# An antibody Fv against an Acinetobacter WYL domain

The target is a WYL domain-containing protein from Acinetobacter, and the sequence used may represent just one of its domains.

Target sequence: MNLRIGLVRKKKEIVLSVQHQAAEHFEQRQLFSEQKIMKKNDDGSLIISSRIAHQDQIKSLIRFWIPHVKVISPIELQQSVESDLKSYLEI

Its site has a largely polar stretch, running from Gln21 to Ile37 through helix, loop and strand, beside a more hydrophobic patch around Leu61, Phe64 and Trp65.

Starting Fv: VH: EVQLVQSGAEVKKPGESLKISCQAFGYTSKAQDIEWIRQMPGQGLEWIGLIPVNLGLANYNENFKGQATLSADKSSSTAYLQWSSLKASDTAMYFCARVNTKKKQQNALEYWGQGTMVTVSS VL: DVVMTQTPLSLPVTPGEPASISCTSGQSLLDSDGNNQLHWYLQKPGQSPKLLIYKASNRASGVPDRFSGSGSGTDFTLKISRVEAEDVGVYFCSQGLEFPLTFGQGTKLEIK

Here is the predicted structure of the unmutated complex.
């Protein structure tokens, strides 16, 4: 478990896919913390990485970009996002 | 050359709403992120949020959620800032701005609108 | 939010003399490519802010070479080698690493 607020916190790497409709935004500027473009696919989509200290922050950012952004790794983060969406839709 | 042109100054009463515009000219990119910044009289700069005009998805500073609403009209390359239920303390200059899309992977605001002065008084 | 702190807040300067403004951040501004996401703006009286320096040390287009930026991580400096009357205004540092974007309080440079 990572150190909490008030101490130096080790950042975690996440890997995201970005649909081609949003790709240019991510190519033009850093939208996720420590964003790195890992690959641009033939269909214009991107694979990007980000490093972030707080999982709650990253889930909020991912939600802003739905449906254009999905988590590739860690799979548990994507599953968490999907679970939240399923819970919302079953209201 | 990229230019951002804002709507004119507004005088409002407390409780009224605000909608100001920022129209972008001279860009060639589909990605048209417009950011909004507030400057209260004699004070510093506060980032309100950003909106990718082509996607319509807004990202807000937590301090302004529930007050500010960002929207866009893609066909006219125009972004809007709406402010619900104005207070006298919302008297400020409101700027739109954007990054230079040719200088990738940075959030430096190279282009700024001329500002819209909003005065909220009884 | 990343806190940005500027010193001094008021900077009276004699024309022709150097000036220096300090900016510190509450966390490192180095990104994964090794760039410092720290930017400087000048707001002249009655005008919109204008970008002076981006990524700590790169002058924006049209900025005279008397302006230079330095620093890395959390500590940054803007220097003006010889202040001119046209340099009057408020200088802001800003971080571009994380949203919300945040600014220092501003340093008002004026001719004494």
């Amino acid at each position: 478990m990572n150190l909490r607020i008030g101490l130096v916190r080790k950042k975690k790497e996440i890997v995201l896919s970005v649909q081609h409709q949003a790709a240019e935004h991510f190519e033009q500027r850093q939208l996720f913390s420590e964003q790195k473009i890992m690959k641009k696919n033939d269909d214009g989509s991107l694979i990007i990485s980000s490093r972030i200290a707080h999982q709650d922050q990253i889930k909020s950012l991912i939600r802003f970009w739905i449906p254009h952004v999905k988590v590739i790794s860690p799979i548990e983060l994507q599953q968490s996002v999907e679970s939240d969406l399923k819970s919302y839709l079953e209201i | 050359e990229v230019q951002l042109v804002q709507s004119g100054a507004e005088v409002k009463k407390p409780g009224e709403s605000l909608k100001i515009s920022c129209q972008a000219f001279g860009y060639t990119s589909k990605a048209q992120d417009i950011e909004w910044i507030r400057q209260m009289p004699g004070q510093g700069l506060e980032w309100i949020g950003l909106i990718p005009v082509n996607l319509g998805l807004a990202n807000y500073n937590e301090n302004f959620k529930g007050q500010a609403t960002l929207s866009a009209d893609k066909s006219s390359s125009t972004a809007y800032l709406q402010w619900s239920s104005l207070k006298a303390s919302d008297t400020a200059m409101y700027f739109c701005a954007r990054v230079n899309t040719k200088k990738k992977q940075q959030n430096a605001l190279e282009y700024w609108g001329q500002g819209t002065m909003v005065t909220v008084s009884s | 939010d990343v806190v940005m702190t500027q010193t001094p807040l008021s900077l009276p300067v004699t024309p022709g003399e150097p000036a220096s403004i300090s900016c510190t951040s509450g966390q490192s501004l180095l990104d994964s490519d090794g760039n410092n996401q720290l930017h400087w703006y000048l707001q002249k009286p009655g005008q919109s802010p204008k970008l002076l320096i981006y990524k700590a040390s790169n002058r924006a287009s049209g900025v005279p070479d008397r302006f230079s930026g330095s620093g890395s991580g959390t500590d940054f400096t803007l220097k003006i080698s010889r202040v001119e009357a046209e340099d009057v205004g408020v200088y802001f540092c800003s971080q571009g690493l994380e949203f919300p974007l945040t600014f220092g309080q501003g340093t008002k440079l004026e001719i004494k």

Residues are numbered sequentially along each chain, not by an antibody convention. All structures and binding changes here come from computer prediction, and none from experiment. The starting Fv, which has no reliably modelled position on the target, is the first working design.

## 1. Heavy-chain N54D

With N54D in CDR-H2, predicted affinity is higher. The Fv now takes a defined position, in which Asp54 lies against the target's His25 and hydrogen-bonds to it. Aspartate keeps asparagine's size but adds a negative charge, which probably makes it a better partner for the imidazole ring. This candidate becomes the working design.

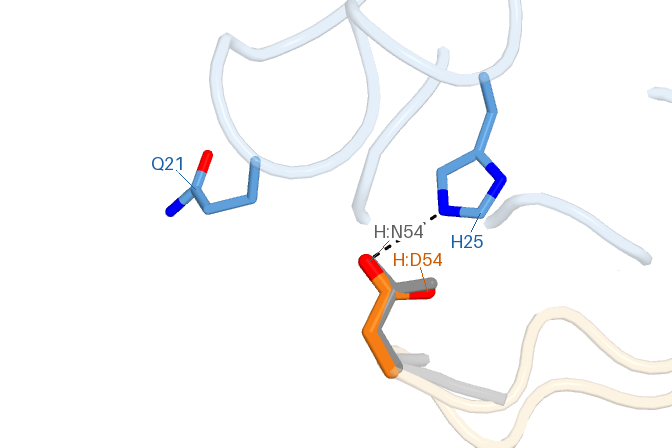
Heavy-chain N54D near target Gln21 and His25, with the old side chain gray, the new one orange and target residues blue. Dashes in these pictures mark polar contacts in a single prediction; the discussion ignores those that don't recur across predictions.

## 2. Heavy-chain D33F

The CDR-H1 replacement D33F is predicted to bind worse. Asp33 hydrogen-bonds to target His25 and forms a salt bridge with Arg29. Phenylalanine can supply neither interaction, which may be why the complex is no longer modelled with confidence. Asp33 stays.

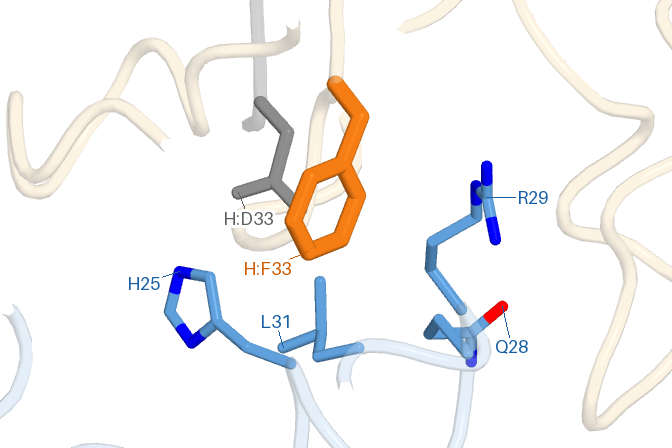
Heavy-chain D33F beside target His25, Gln28, Arg29 and Leu31.

## 3. Light-chain F99L

F99L, in CDR-L3, gives a higher predicted affinity. Phe99 rests against the target's Leu31, whereas Leu99 only brushes Leu31 and Leu61. Elsewhere, heavy-chain Tyr60 comes to lie on target Phe64. The smaller side chain may let the Fv settle differently, since its own light contacts hardly explain the gain. Leu99 is carried forward.

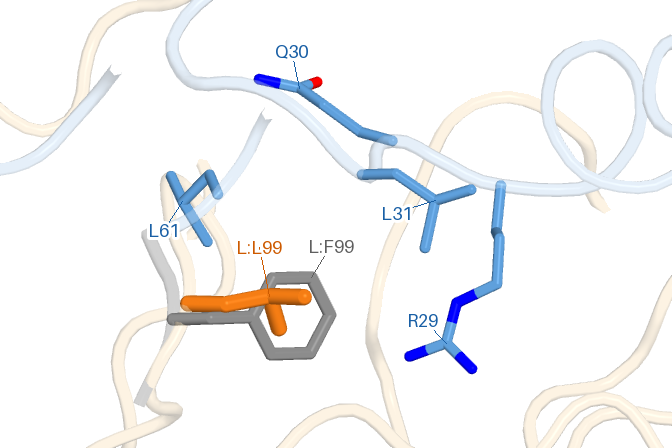
Light-chain F99L with target Arg29, Gln30, Leu31 and Leu61.

## 4. Heavy-chain L50V

Shortening a CDR-H2 side chain through L50V leaves predicted affinity lower. Leu50 grazes target Arg29 and Leu31, and Val50 grazes Arg29 and Phe64. Such faint contacts explain little, although leucine may fill the space better. It is retained.

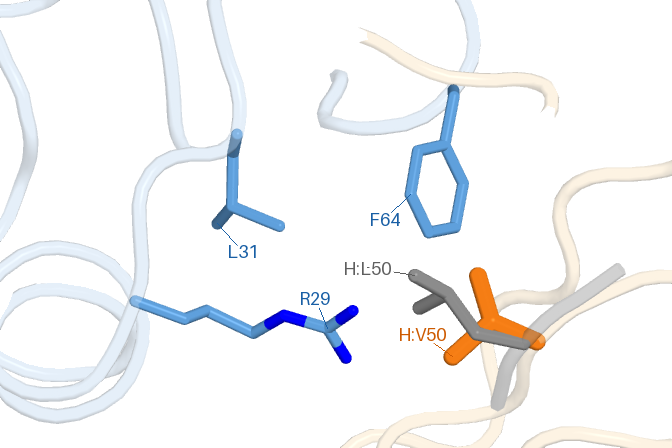
Heavy-chain L50V near target Arg29, Leu31 and Phe64.

## 5. Heavy-chain D54Y

The candidate carrying D54Y is predicted to bind far worse. Asp54 hydrogen-bonds to target His25, but with tyrosine the Fv has no dependable placement. A large neutral ring seems a poor substitute for a compact carboxylate, and Asp54 remains.

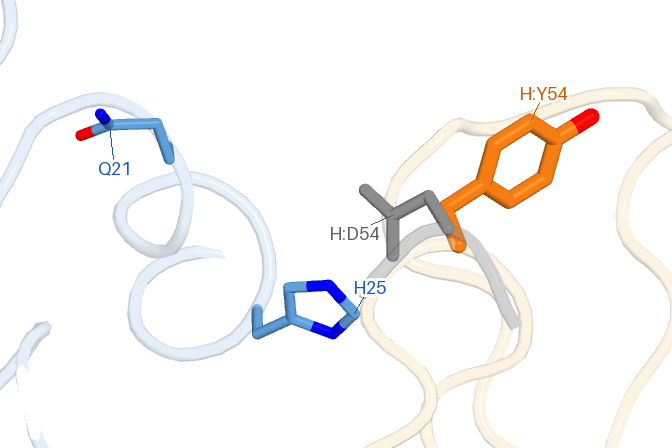
Heavy-chain D54Y beside target Gln21 and His25.

## 6. Heavy-chain N59A

After N59A in CDR-H2, predicted affinity is essentially unchanged. Asn59 lies against target Phe64 and hydrogen-bonds to Trp65. Alanine keeps only the Phe64 contact, while heavy-chain Leu55 gains contact with target His68. The hydrogen bond is either worth little or offset by the new packing. The working design keeps Asn59.

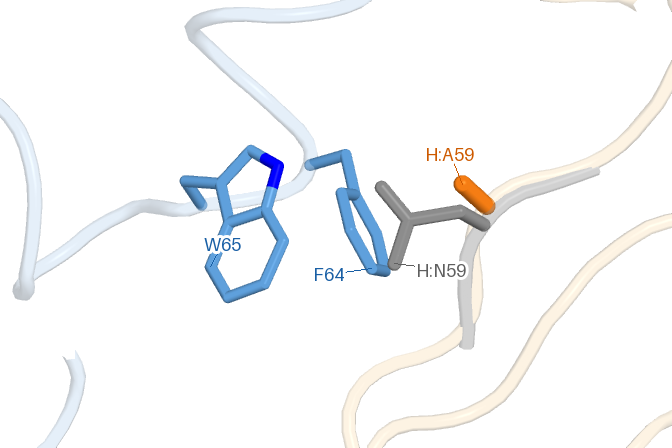
Heavy-chain N59A with target Phe64 and Trp65.

## 7. Heavy-chain D54H

Predicted affinity is far lower with D54H. The aspartate's hydrogen bond to target His25 gives way to a complex that cannot be modelled reliably. Histidine can form hydrogen bonds, but like asparagine and tyrosine it lacks the negative charge, which suggests that polarity alone is not enough. Asp54 is kept.

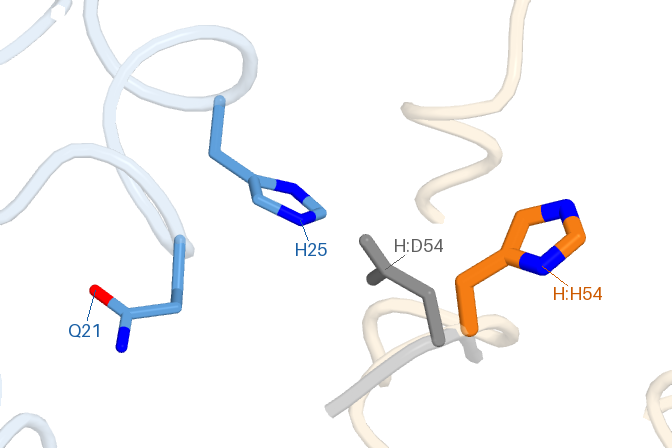
Heavy-chain D54H next to target Gln21 and His25.

## 8. Light-chain D31W

With D31W in CDR-L1, the Fv is predicted to bind worse. Asp31 only skims target Gln30 and Glu34, while tryptophan presses against both and against Gln35. However, light-chain Ser32 loses its hydrogen bond to the target's Gln35 backbone, and heavy-chain Asp33 its packing against Arg29. The bulky ring appears to gain surface at the expense of fit, and is not adopted.

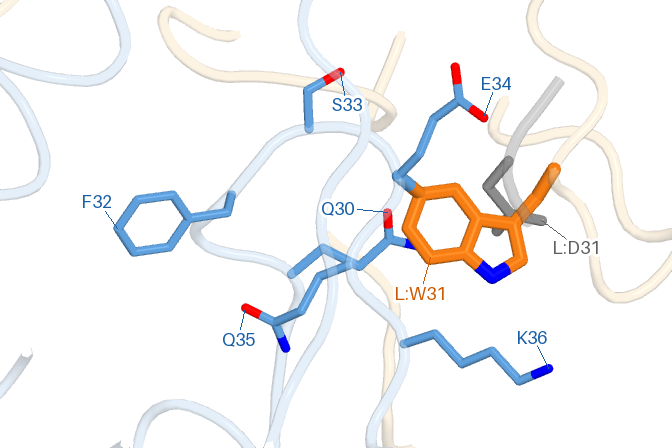
Light-chain D31W along target residues Gln30 and Phe32 to Lys36.

## 9. Heavy-chain N107D

N107D, in CDR-H3, makes predicted affinity far lower. Asn107 hydrogen-bonds to target Arg29 and to the backbone of Gln30; with aspartate, the model finds no convincing arrangement. An acid might seem suited to arginine, but it lacks asparagine's side-chain hydrogen-bond donor, which the backbone contact may require. Asn107 stays.

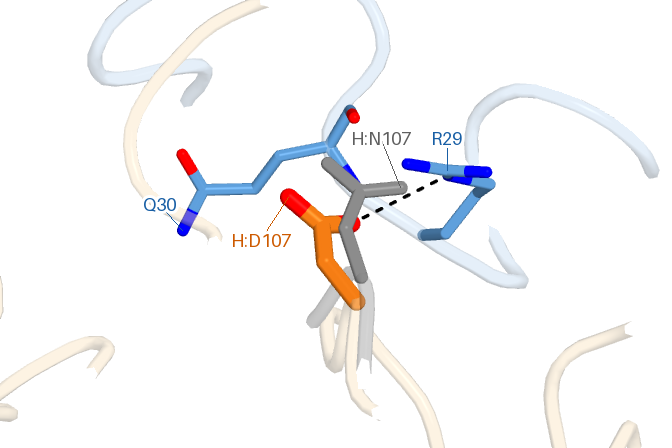
Heavy-chain N107D near target Arg29 and Gln30.

## 10. Heavy-chain V99Q

The V99Q candidate, altered in CDR-H3, is predicted to bind worse. Valine and glutamine both lie against target Arg29, but heavy-chain Gln105 loses its hydrogen bonds to target Gln35 and to the backbone of Phe26 and Glu27. The longer, polar side chain probably disturbs the loop that positions Gln105. Val99 is retained.

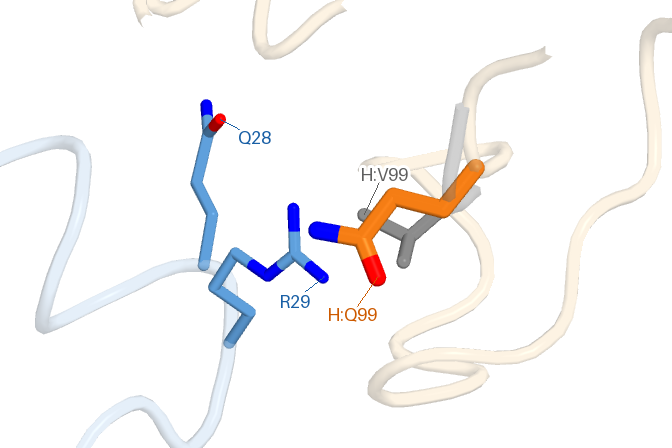
Heavy-chain V99Q beside target Gln28 and Arg29.

## 11. Heavy-chain L50D

For L50D, predicted affinity is far lower. Leu50 has only glancing contact with target Arg29 and Leu31, yet with aspartate the Fv's position becomes uncertain. Taken with valine, this suggests that the space needs leucine's nonpolar bulk and tolerates a charge poorly, even near an arginine. Leu50 remains.

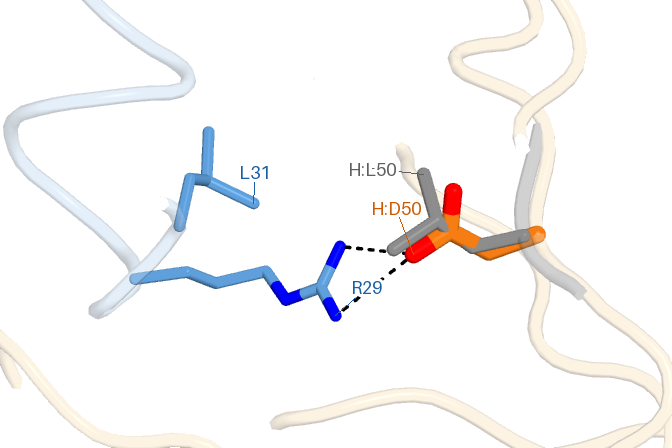
Heavy-chain L50D with target Arg29 and Leu31.

## 12. Heavy-chain Q105R

Q105R in CDR-H3 yields a candidate predicted to bind worse. Gln105 hydrogen-bonds to target Gln35 and to the backbone of Phe26 and Glu27, and pairs backbone to backbone with Gln28. Arginine preserves only that pairing.

Heavy-chain Asp54 gains packing against target His25, but heavy-chain Asp33 loses its packing against Arg29, and light-chain Ser32 its bond to the Gln35 backbone. Glutamine's amide, which both donates and accepts hydrogen bonds, seems better matched to these partners, and it stays.

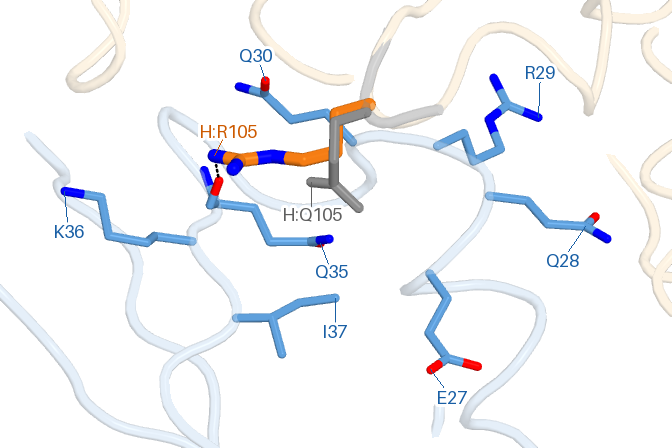
Heavy-chain Q105R among target residues Glu27 to Gln30 and Gln35 to Ile37.

## 13. Heavy-chain L57W

When L57W enters CDR-H2, predicted affinity is lower. Leu57 lightly touches target Phe64, Trp65, Ile66 and His68. Tryptophan lies firmly against Phe64 and Ile66, and heavy-chain Asp54 gains packing against target His25. These gains do not explain the decline, though the large ring may sit poorly beside Trp65 and His68, which it does not engage. The replacement is dropped.

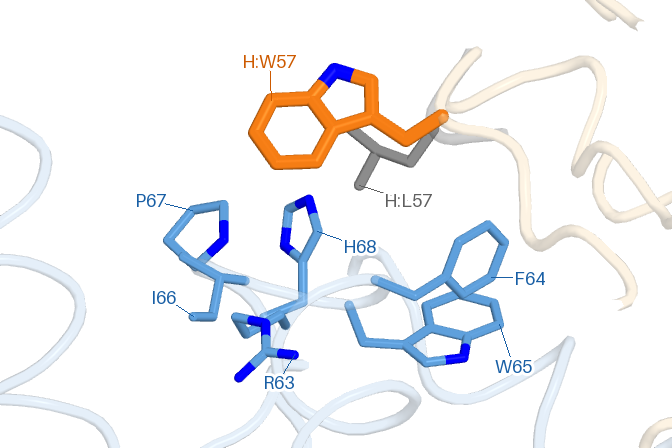
Heavy-chain L57W along target residues Arg63 to His68.

## 14. Heavy-chain N59V

With N59V, the Fv is predicted to bind better. Valine trades asparagine's hydrogen bond to target Trp65 for packing against it, and keeps the Phe64 contact. Heavy-chain Leu55 also settles against target Gln21 and His25. Since alanine makes no real difference, the benefit plausibly comes from a nonpolar group large enough to reach both aromatic residues. Val59 joins the working design.

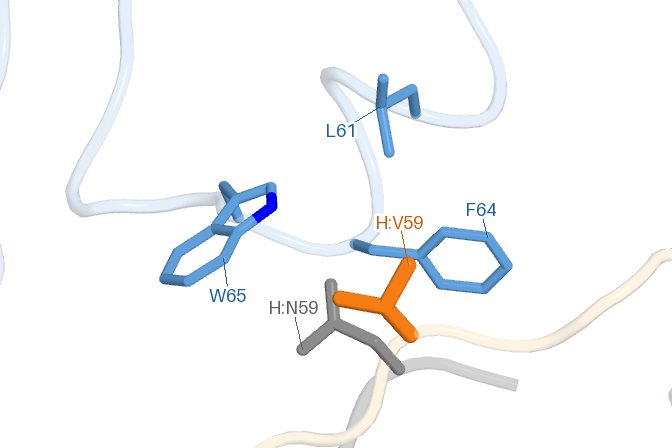
Heavy-chain N59V near target Leu61, Phe64 and Trp65.

## 15. Heavy-chain L57I

L57I gives a higher predicted affinity. In the current working design, Leu57 rests on target Trp65; isoleucine keeps that contact and adds His68. The two side chains are isomers, so the advantage probably lies in shape rather than in the added bulk that tryptophan offers. Ile57 is adopted.

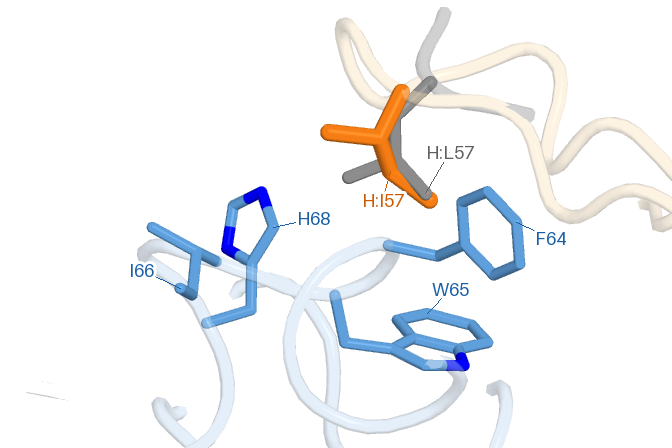
Heavy-chain L57I with target Phe64, Trp65, Ile66 and His68.

## The resulting design

The best design combines heavy-chain N54D, L57I and N59V with light-chain F99L. It is predicted to bind far better than the starting Fv, and its interface is modelled with confidence.

Final Fv: VH: EVQLVQSGAEVKKPGESLKISCQAFGYTSKAQDIEWIRQMPGQGLEWIGLIPVDLGIAVYNENFKGQATLSADKSSSTAYLQWSSLKASDTAMYFCARVNTKKKQQNALEYWGQGTMVTVSS VL: DVVMTQTPLSLPVTPGEPASISCTSGQSLLDSDGNNQLHWYLQKPGQSPKLLIYKASNRASGVPDRFSGSGSGTDFTLKISRVEAEDVGVYFCSQGLELPLTFGQGTKLEIK

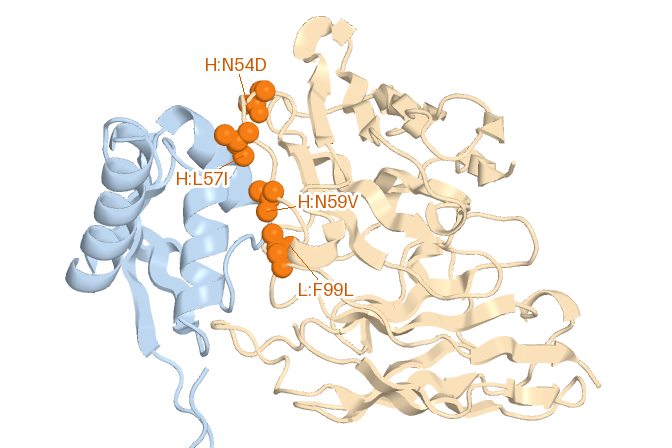
The whole final complex, with the target pale blue, the Fv pale orange and side chains that differ from the start as orange spheres.

## What this target wants from a binder

Around target His25 and Arg29, the predictions favor short acidic side chains at particular heavy-chain positions: Asp54 for His25, Asp33 for both, and the untested Glu35 for Arg29. The target's backbone from Phe26 to Gln30 suits the neutral amides of heavy-chain Gln105 and Asn107, with compact Val99 apparently supporting their loop.

The patch formed by target Phe64, Trp65 and His68 favors branched aliphatic residues, namely heavy-chain Val59 and Ile57. Leucine is preferred at heavy-chain 50 and light-chain 99, both near target Leu31.

The predictions argue against aromatic rings at heavy-chain 33, 54 and 57 and light-chain 31, against acids at heavy-chain 50 and 107, and against arginine at heavy-chain 105. Extra contact at one position is a poor guide, especially when it costs hydrogen bonds elsewhere.